Our target is an archaeal adenylate kinase, UniProt Q9V1V9. The site of interest is a patch formed by helices and their adjoining loops, where hydrophobic side chains lie among charged ones.

The target sequence is: MSFVVIITGIPGVGKSTITRLALQRTKAKFKLINFGDLMFEEAVKAGLVNHRDEMRKLPLEIQRDLQMKVAKKISEMARQQPILLDTHATIKTPHGYLLGLPYEVIKTLNPNFIVIIEATPSEILGRRLRDLKRDRDVETEEQIQRHQDLNRAAAIAYAMHSNALIKIIENHEDKGLEEAVNELVEILDLAVKEYA

The binder is an antibody Fv, and its heavy and light chains start as: VH: QVQLVQSGAEVKKPGASVKVSCETSGYTFTSYGISWVRQAPGHGLEWMGWISAYNGNTNYAQKLQGRVTMTTDTSTSTAYMELRSLRSDDTAVYYCARDRFYYWGMDVWGQGTLVTVSS VL: DIQMTQSPSSVSASVGDRVTITCRASQGISSWLAWFQHKPGKAPKLLIYAASSLQSGVPSRFSGSGSGTDFTLTISSLQPEDFATYYCQQADSFPYTFGQGTRLEIK

In silico complex, binder last:
Amino acid sequence: MSFVVIITGIPGVGKSTITRLALQRTKAKFKLINFGDLMFEEAVKAGLVNHRDEMRKLPLEIQRDLQMKVAKKISEMARQQPILLDTHATIKTPHGYLLGLPYEVIKTLNPNFIVIIEATPSEILGRRLRDLKRDRDVETEEQIQRHQDLNRAAAIAYAMHSNALIKIIENHEDKGLEEAVNELVEILDLAVKEYA
Amino acid sequence: QVQLVQSGAEVKKPGASVKVSCETSGYTFTSYGISWVRQAPGHGLEWMGWISAYNGNTNYAQKLQGRVTMTTDTSTSTAYMELRSLRSDDTAVYYCARDRFYYWGMDVWGQGTLVTVSS
Amino acid sequence: DIQMTQSPSSVSASVGDRVTITCRASQGISSWLAWFQHKPGKAPKLLIYAASSLQSGVPSRFSGSGSGTDFTLTISSLQPEDFATYYCQQADSFPYTFGQGTRLEIK
Repeated sequence: MSFVVIITGIPGVGKSTITRLALQRTKAKFKLINFGDLMFEEAVKAGLVNHRDEMRKLPLEIQRDLQMKVAKKISEMARQQPILLDTHATIKTPHGYLLGLPYEVIKTLNPNFIVIIEATPSEILGRRLRDLKRDRDVETEEQIQRHQDLNRAAAIAYAMHSNALIKIIENHEDKGLEEAVNELVEILDLAVKEYA
Repeated sequence: QVQLVQSGAEVKKPGASVKVSCETSGYTFTSYGISWVRQAPGHGLEWMGWISAYNGNTNYAQKLQGRVTMTTDTSTSTAYMELRSLRSDDTAVYYCARDRFYYWGMDVWGQGTLVTVSS
Repeated sequence: DIQMTQSPSSVSASVGDRVTITCRASQGISSWLAWFQHKPGKAPKLLIYAASSLQSGVPSRFSGSGSGTDFTLTISSLQPEDFATYYCQQADSFPYTFGQGTRLEIK
């Protein structure tokens, strides 16, 4: 038996904060896993990369092999405790959007939920601009909306290859954080029955 | 069609070296590794080592450390295995195999190269 | 090095029999195990990868199972072309290692 929750959202939706707070409040003892971190760890073990920025330069076939190894590893860990899996449903590149998880990877993960954290494009842009010291990410509100739309479409495609339920959680500035955290906690608490 | 074609049989004296080639076709050479496996008469399969065609990194079986060198030439999509200081117990059929990184194993094999080491 | 121990070392069986070969790793290897078929004068052939995934072009009578340290290859209904030596191989960590082989012979 296993309980796997995939959580995704484009940069600026507040996913990290919601995740951290929900893990503090849930009754279930989730392990938080970042898919990309495990990908990097395996690539280093294989001698393929030395630095994380080399990961996106790897040939697609190598990336797919690493994805499958990581998916199998996560599936095995999920037999012991519930997994909250932080991953990108889409990745923006100069030449288009890359879908993060192919069919065989999703089938192996077999998630119970795919949770999408969203906010309005203006809220996302506002949050990105307040983080001025780091960024050349110059997406317009229209581009942000298209990115969120594509992220949602990718999550739907992933759900079609599993029995996962899709849950969209809105993180609005005026009173949305506590509501978003409570919505995620409700989902995470379902895992208690699975491991009782 | 993926193919791995190895160089022909060789007869060597003890103390010599042998270099076996493995010419690949039908796939993107730099997206895979190459493993080398041998089988001595009356024995099982023995993994000798691996080389990444992506970056040239290698890993060798411990018993062969210091005697084996694996290389690639990306311009010809060819892998090479050199075994030095040959002994009679190095008599074997030597195989190259395409090795997917971690997931799919050694899925396509060369035809094998018989190396005979005798006085 | 991770040692791979196969059992039995040989099996004598008839066409149509169900045959089971086991492989034990000296430490946990998760699901990173492959099974190979090897006939004299031919290159080894990959049958199963990642413990249970059937390689393309391999008949469905072959199946693999297991994780951790204990793994099994099963041939559900033996065919004449299945008489060969079978090897397990761990692909969890370098150096990769093979089991000693299981010879499957006609009765």

Numbering runs sequentially along each chain, without an antibody numbering scheme. On the target, a helix carrying Glu42 and Ala46 leads into a loop with Gly47 and Leu48. Further along, Leu58 and Pro59 precede a helical stretch presenting Glu61, Ile62, Asp65, Leu66, Met68, Lys69, Lys72 and Glu76.

Each trial edits the best design so far, which we call the working design. All the structures and binding outcomes here are computer predictions, and none has been measured.

Trial 1 makes heavy Thr30Ile and heavy Trp104Tyr, and predicted binding is as poor as before. The first edit makes a CDR-H1 position more hydrophobic, while the second puts a smaller, more polar ring in CDR-H3. Neither this variant nor the starting antibody can be placed reliably on the target, so we have no contacts to compare and we keep the start.

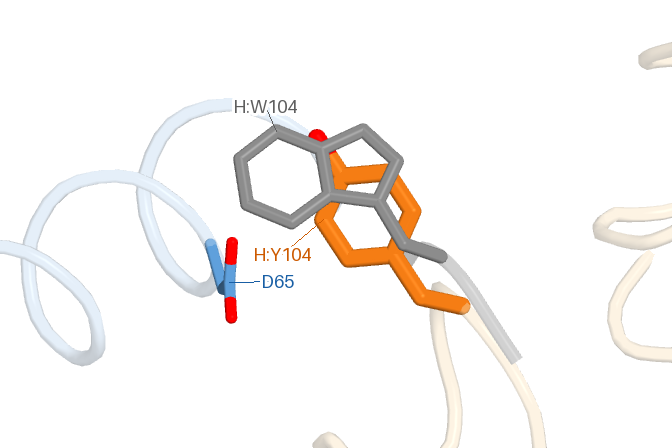
Heavy Trp104Tyr is shown near target Asp65, with the old side chain in gray, the new one in orange and the target residue in blue. Here and below, any dashes link polar atoms that lie close in one sampled model; the text counts only contacts that most of the models share.

Trial 2 pairs heavy Trp104Tyr with light Tyr96Arg, and predicted affinity stays just as low. An aromatic ring in CDR-L3 gives way to a flexible, positively charged side chain, but the antibody still finds no convincing position. The working design is unchanged.

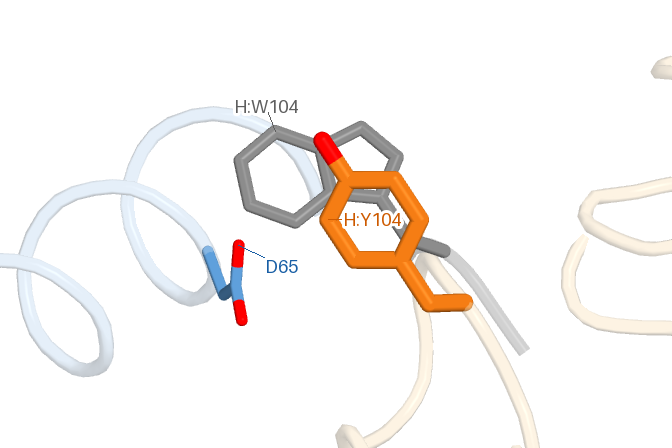
Heavy Trp104Tyr appears beside target Asp65.

In trial 3, heavy Tyr102Trp with heavy Trp104Tyr is computed to make no difference. The pair effectively swaps two aromatic residues within CDR-H3. The binding arrangement remains uncertain, and we carry neither edit forward.

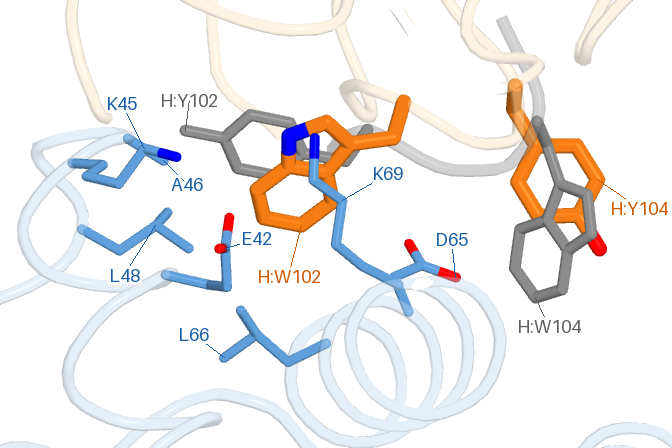
Heavy Tyr102Trp and Trp104Tyr are drawn with target residues including Glu42, Ala46, Asp65, Leu66 and Lys69.

Trial 4 combines heavy Ser31His with heavy Trp104Tyr, and is predicted to bind no better than the start. Histidine brings a larger polar group to CDR-H1, yet there is still no dependable interface to interpret, so the start remains our working design.

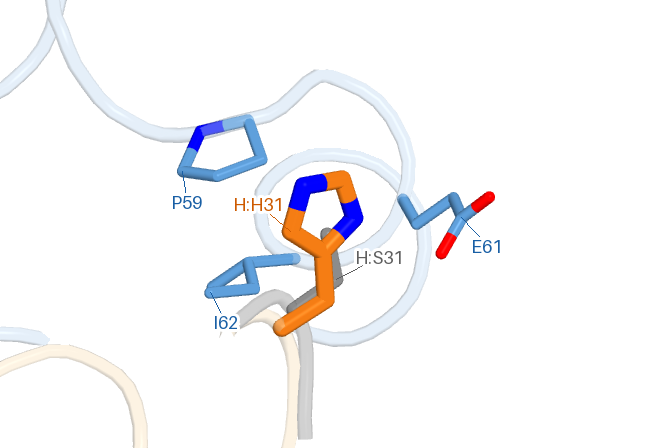
Heavy Ser31His is shown with target Pro59, Glu61 and Ile62.

Trial 5 makes heavy Trp104Tyr and light Tyr96Trp, and predicted affinity rises. We now have a credible complex, although the edited residues' contacts hardly explain it: heavy Tyr104 only grazes target Asp65, and light Trp96 has no consistent contact with the target. Since the heavy edit does not help with its earlier partners, we may suspect the light tryptophan or the combination. This part of CDR-L3 commonly lies where the two chains meet, so a larger ring could support the binding loops from behind. Both edits enter the working design.

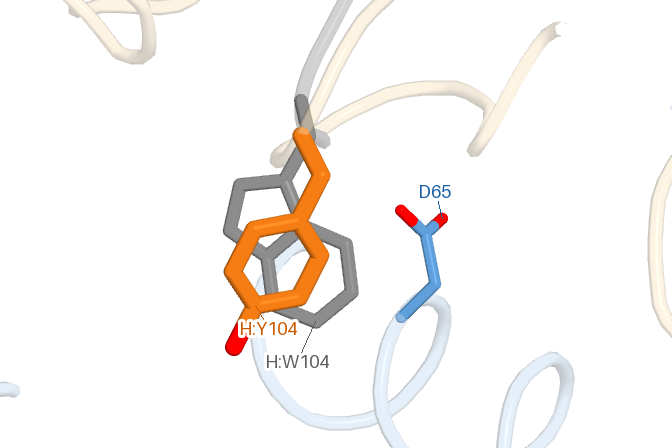
Heavy Trp104Tyr is drawn alongside target Asp65.

Trial 6, heavy Ser31Asn with light Trp96Tyr, is computed to be unfavorable. In the working design, heavy Ser31 brushes target Pro59, Glu61 and Ile62. With a bulkier amide there and tyrosine restored in the light chain, the complex is no longer well defined. Either edit could be responsible, and we keep neither.

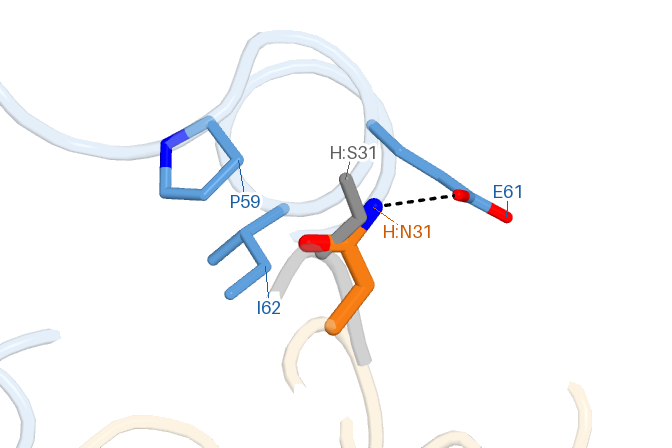
Heavy Ser31Asn appears with target Pro59, Glu61 and Ile62.

With heavy Arg100Lys and light Trp96Tyr in trial 7, predicted affinity falls. Heavy Arg100, in CDR-H3, forms a salt bridge with target Glu61. Lysine retains the charge, but the variant's placement is too uncertain to tell whether the bridge survives. This setback shares the light reversion with the previous one, so we cannot blame the lysine. The working design stands.

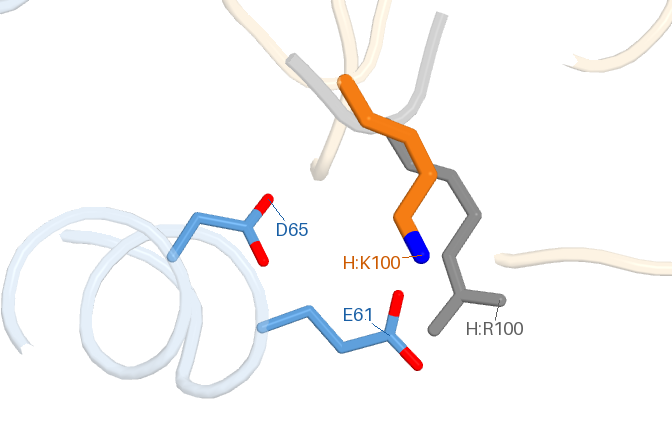
Heavy Arg100Lys is shown near target Glu61 and Asp65.

Trial 8 makes heavy Gly33Ile and heavy Phe101Leu, and the antibody is predicted to bind far better. In CDR-H1, heavy Gly33 has no lasting contact, whereas isoleucine just reaches target Leu48 and Ile62. In CDR-H3, heavy Phe101 lies against target Ala46, Leu48 and Asp65, while the smaller leucine settles against Ile62 and Asp65.

The changes spread to CDR-H2. Heavy Trp50 now rests on target Gly47, and heavy Asn57 and Asn59 form hydrogen bonds to the backbone of target Leu48 and Ala46, respectively, although heavy Asn55 loses its bond to the Leu48 backbone. Plausibly, the two aliphatic side chains fit this hydrophobic patch in a way that seats CDR-H2 against the target's loop. We cannot divide the credit, and both edits join the working design.

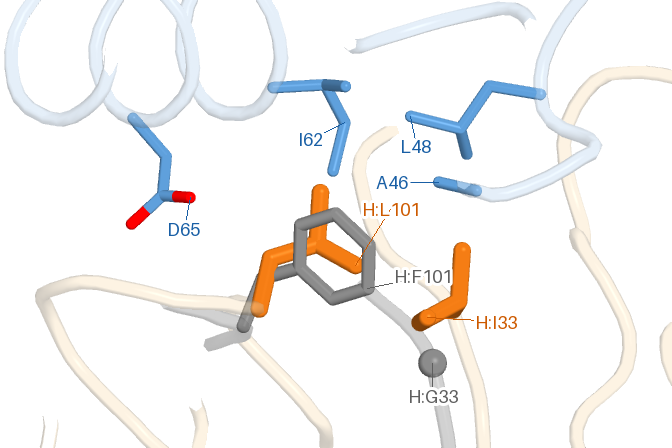
Heavy Phe101Leu and Gly33Ile are drawn with target Ala46, Leu48, Ile62 and Asp65.

Trial 9 brings heavy Ile33Tyr and light Trp96Tyr, and predicted affinity falls sharply. Heavy Ile33 sits at the edge of target Leu48 and Ile62, and the variant has no trustworthy placement at all. A tyrosine ring might crowd that spot, but the light reversion could also account for the loss. We discard both edits.

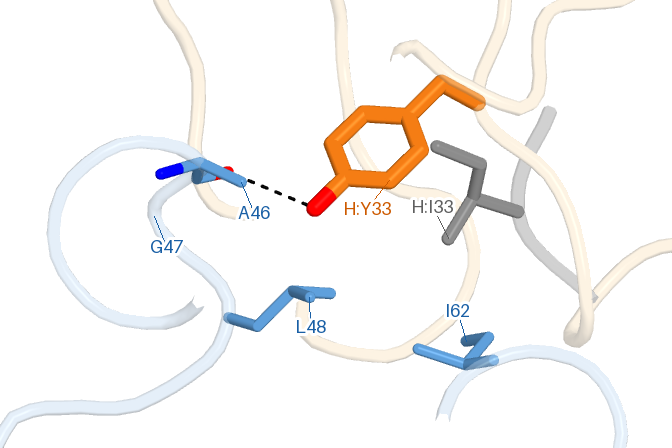
Heavy Ile33Tyr is shown among target Ala46, Gly47, Leu48 and Ile62.

Trial 10 makes light Trp96Tyr alone, and it is computed to be strongly unfavorable. Neither ring keeps a contact with the target, yet the interface shifts. Heavy Tyr102, Tyr103 and Tyr104 gain packing against target Ala46, Lys72 and Met68, respectively, while heavy Trp50 comes away from target Gly47. So added contacts need not mean better predicted binding. With the edit isolated, we see that light Trp96 matters, probably by holding neighboring loops in position, and that its removal may explain much of trials 6, 7 and 9. The tryptophan stays.

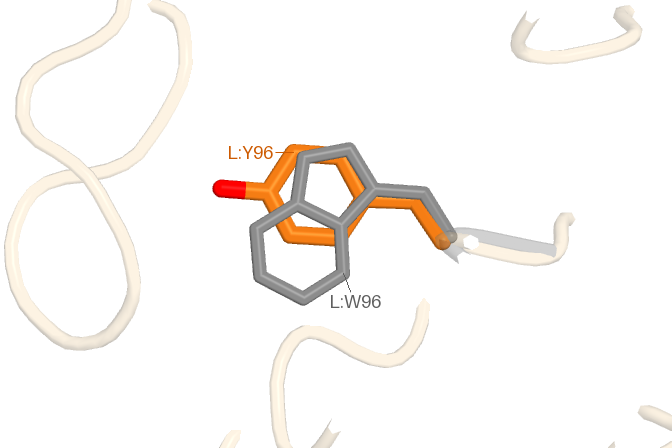
Light Trp96Tyr is shown with no target residue near enough to draw.

In trial 11, heavy Ile33Leu and heavy Asn57Arg leave predicted affinity about level. Heavy Leu33 meets target Ile62 more fully. Heavy Arg57 preserves the hydrogen bond to the backbone of target Leu48, leans on that residue and adds a salt bridge to target Glu54. Meanwhile, heavy Leu101 trades target Ile62 for Leu66, and heavy Tyr102 gains packing with target Ala46 and a hydrogen bond to the backbone of target Glu42. The contacts do not explain the lack of gain, though ordering and desolvating a long arginine has a cost. We stay with the working design.

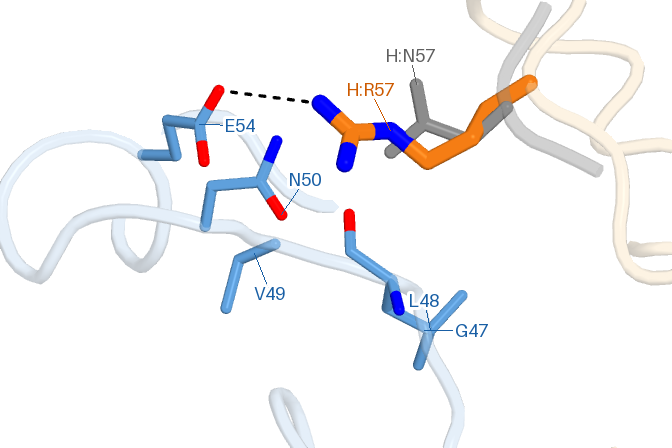
Heavy Asn57Arg is drawn with target Gly47, Leu48, Val49, Asn50 and Glu54.

Trial 13 is preceded here by trial 12, which combines heavy Ile33Gly, heavy Leu101Tyr and light Trp96Tyr, and is predicted to bind much worse. It removes the side chain beside target Leu48, puts a large ring where leucine fits against target Ile62 and Asp65, and gives up the light tryptophan. No reliable complex remains. Because the light edit is very costly by itself, we learn little about the heavy edits, and none of the three is kept.

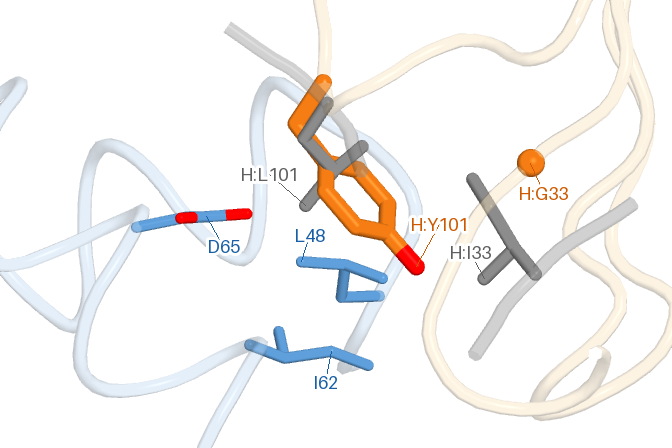
Heavy Leu101Tyr and Ile33Gly appear with target Leu48, Ile62 and Asp65.

Trial 13 makes heavy Ser31Thr, heavy Tyr54Phe and light Ala50Asp, and together they are computed to be favorable. Where heavy Ser31 only skims the surface, threonine, with its extra methyl group, rests against target Glu61. In CDR-H2, heavy Phe54 keeps the tyrosine's contacts with target Leu58 and Pro59 and adds Ile62, a nonpolar setting that should suit a ring without a hydroxyl. In CDR-L2, light Ala50 has no regular partner, whereas aspartate forms a salt bridge with target Lys72.

Elsewhere, light Ser31 gains a hydrogen bond to that same lysine, and heavy Asn55 recovers its bond to the backbone of target Leu48, while heavy Arg100 loses its salt bridge to target Glu61. Each edit has a plausible benefit, but none is tested alone. All three pass into the working design.

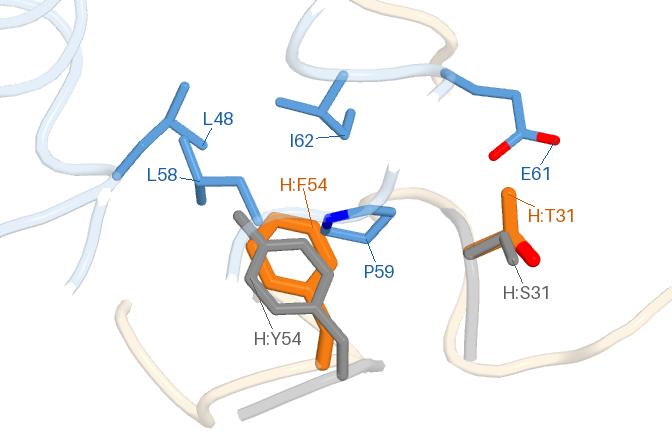
Heavy Tyr54Phe and Ser31Thr are shown with target Leu48, Leu58, Pro59, Glu61 and Ile62.

Trial 14 makes heavy Tyr102Lys, and predicted affinity falls steeply. Heavy Tyr102 lies against target Leu66 and Lys69, and its backbone forms a hydrogen bond to target Asp65. With lysine, the antibody no longer has a clear position on the target. We can infer that losing the broad ring, bringing a positive charge near target Lys69, or both, disturbs this part of the interface. We keep the tyrosine.

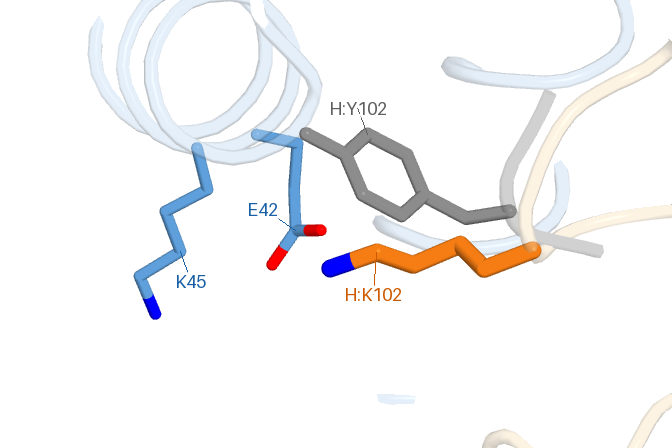
Heavy Tyr102Lys is shown with target Glu42 and Lys45, with the previous binder superimposed on the new pose.

The best design overall is therefore the one from trial 13, which is predicted to bind far better than the start and has a confidently modelled interface. It carries heavy Ser31Thr, Gly33Ile, Tyr54Phe, Phe101Leu and Trp104Tyr, with light Ala50Asp and Tyr96Trp.

Its sequence is: VH: QVQLVQSGAEVKKPGASVKVSCETSGYTFTTYIISWVRQAPGHGLEWMGWISAFNGNTNYAQKLQGRVTMTTDTSTSTAYMELRSLRSDDTAVYYCARDRLYYYGMDVWGQGTLVTVSS VL: DIQMTQSPSSVSASVGDRVTITCRASQGISSWLAWFQHKPGKAPKLLIYDASSLQSGVPSRFSGSGSGTDFTLTISSLQPEDFATYYCQQADSFPWTFGQGTRLEIK

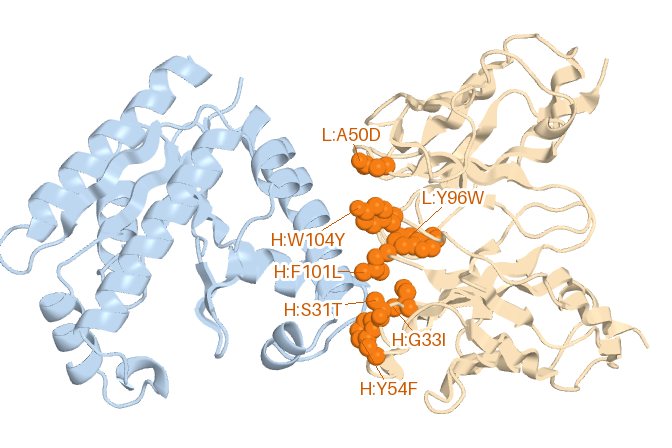
The whole final complex shows the target in pale blue and the binder in pale orange, with side chains that differ from the start as orange spheres.

So what does this target want from a binder? Over its hydrophobic patch of Leu48, Leu58, Pro59 and Ile62, the predictions favor nonpolar side chains: leucine at heavy 101, phenylalanine at heavy 54 and a branched aliphatic residue nearby at heavy 33, all judged in combination with other edits. Heavy Thr31 and Tyr32 border that patch at target Glu61. Along target Ala46 to Leu48, the favored design offers heavy Trp50 and light Phe94 for packing, with heavy Asn55, Asn57 and Asn59 as hydrogen-bond partners for the backbone.

Along the helix from target Asp65 to Glu76, the predictions favor aromatic rings flanked by acidic and small polar groups. Heavy Tyr102 and Tyr103 bond to target Asp65 through their backbones and, with light Trp32, cover target Leu66, Met68, Lys69 and Lys72. Light Asp92 and Asp50 pair with target Lys69 and Lys72, respectively, while light Ser30 and Ser31 form hydrogen bonds to target Glu76 and Lys72.

Behind these contacts, the predictions favor tryptophan at light 96, even though it has no steady hold on the target. The clearest things to avoid are tyrosine at that position and lysine in place of the ring at heavy 102, since each alone causes a large fall in predicted affinity.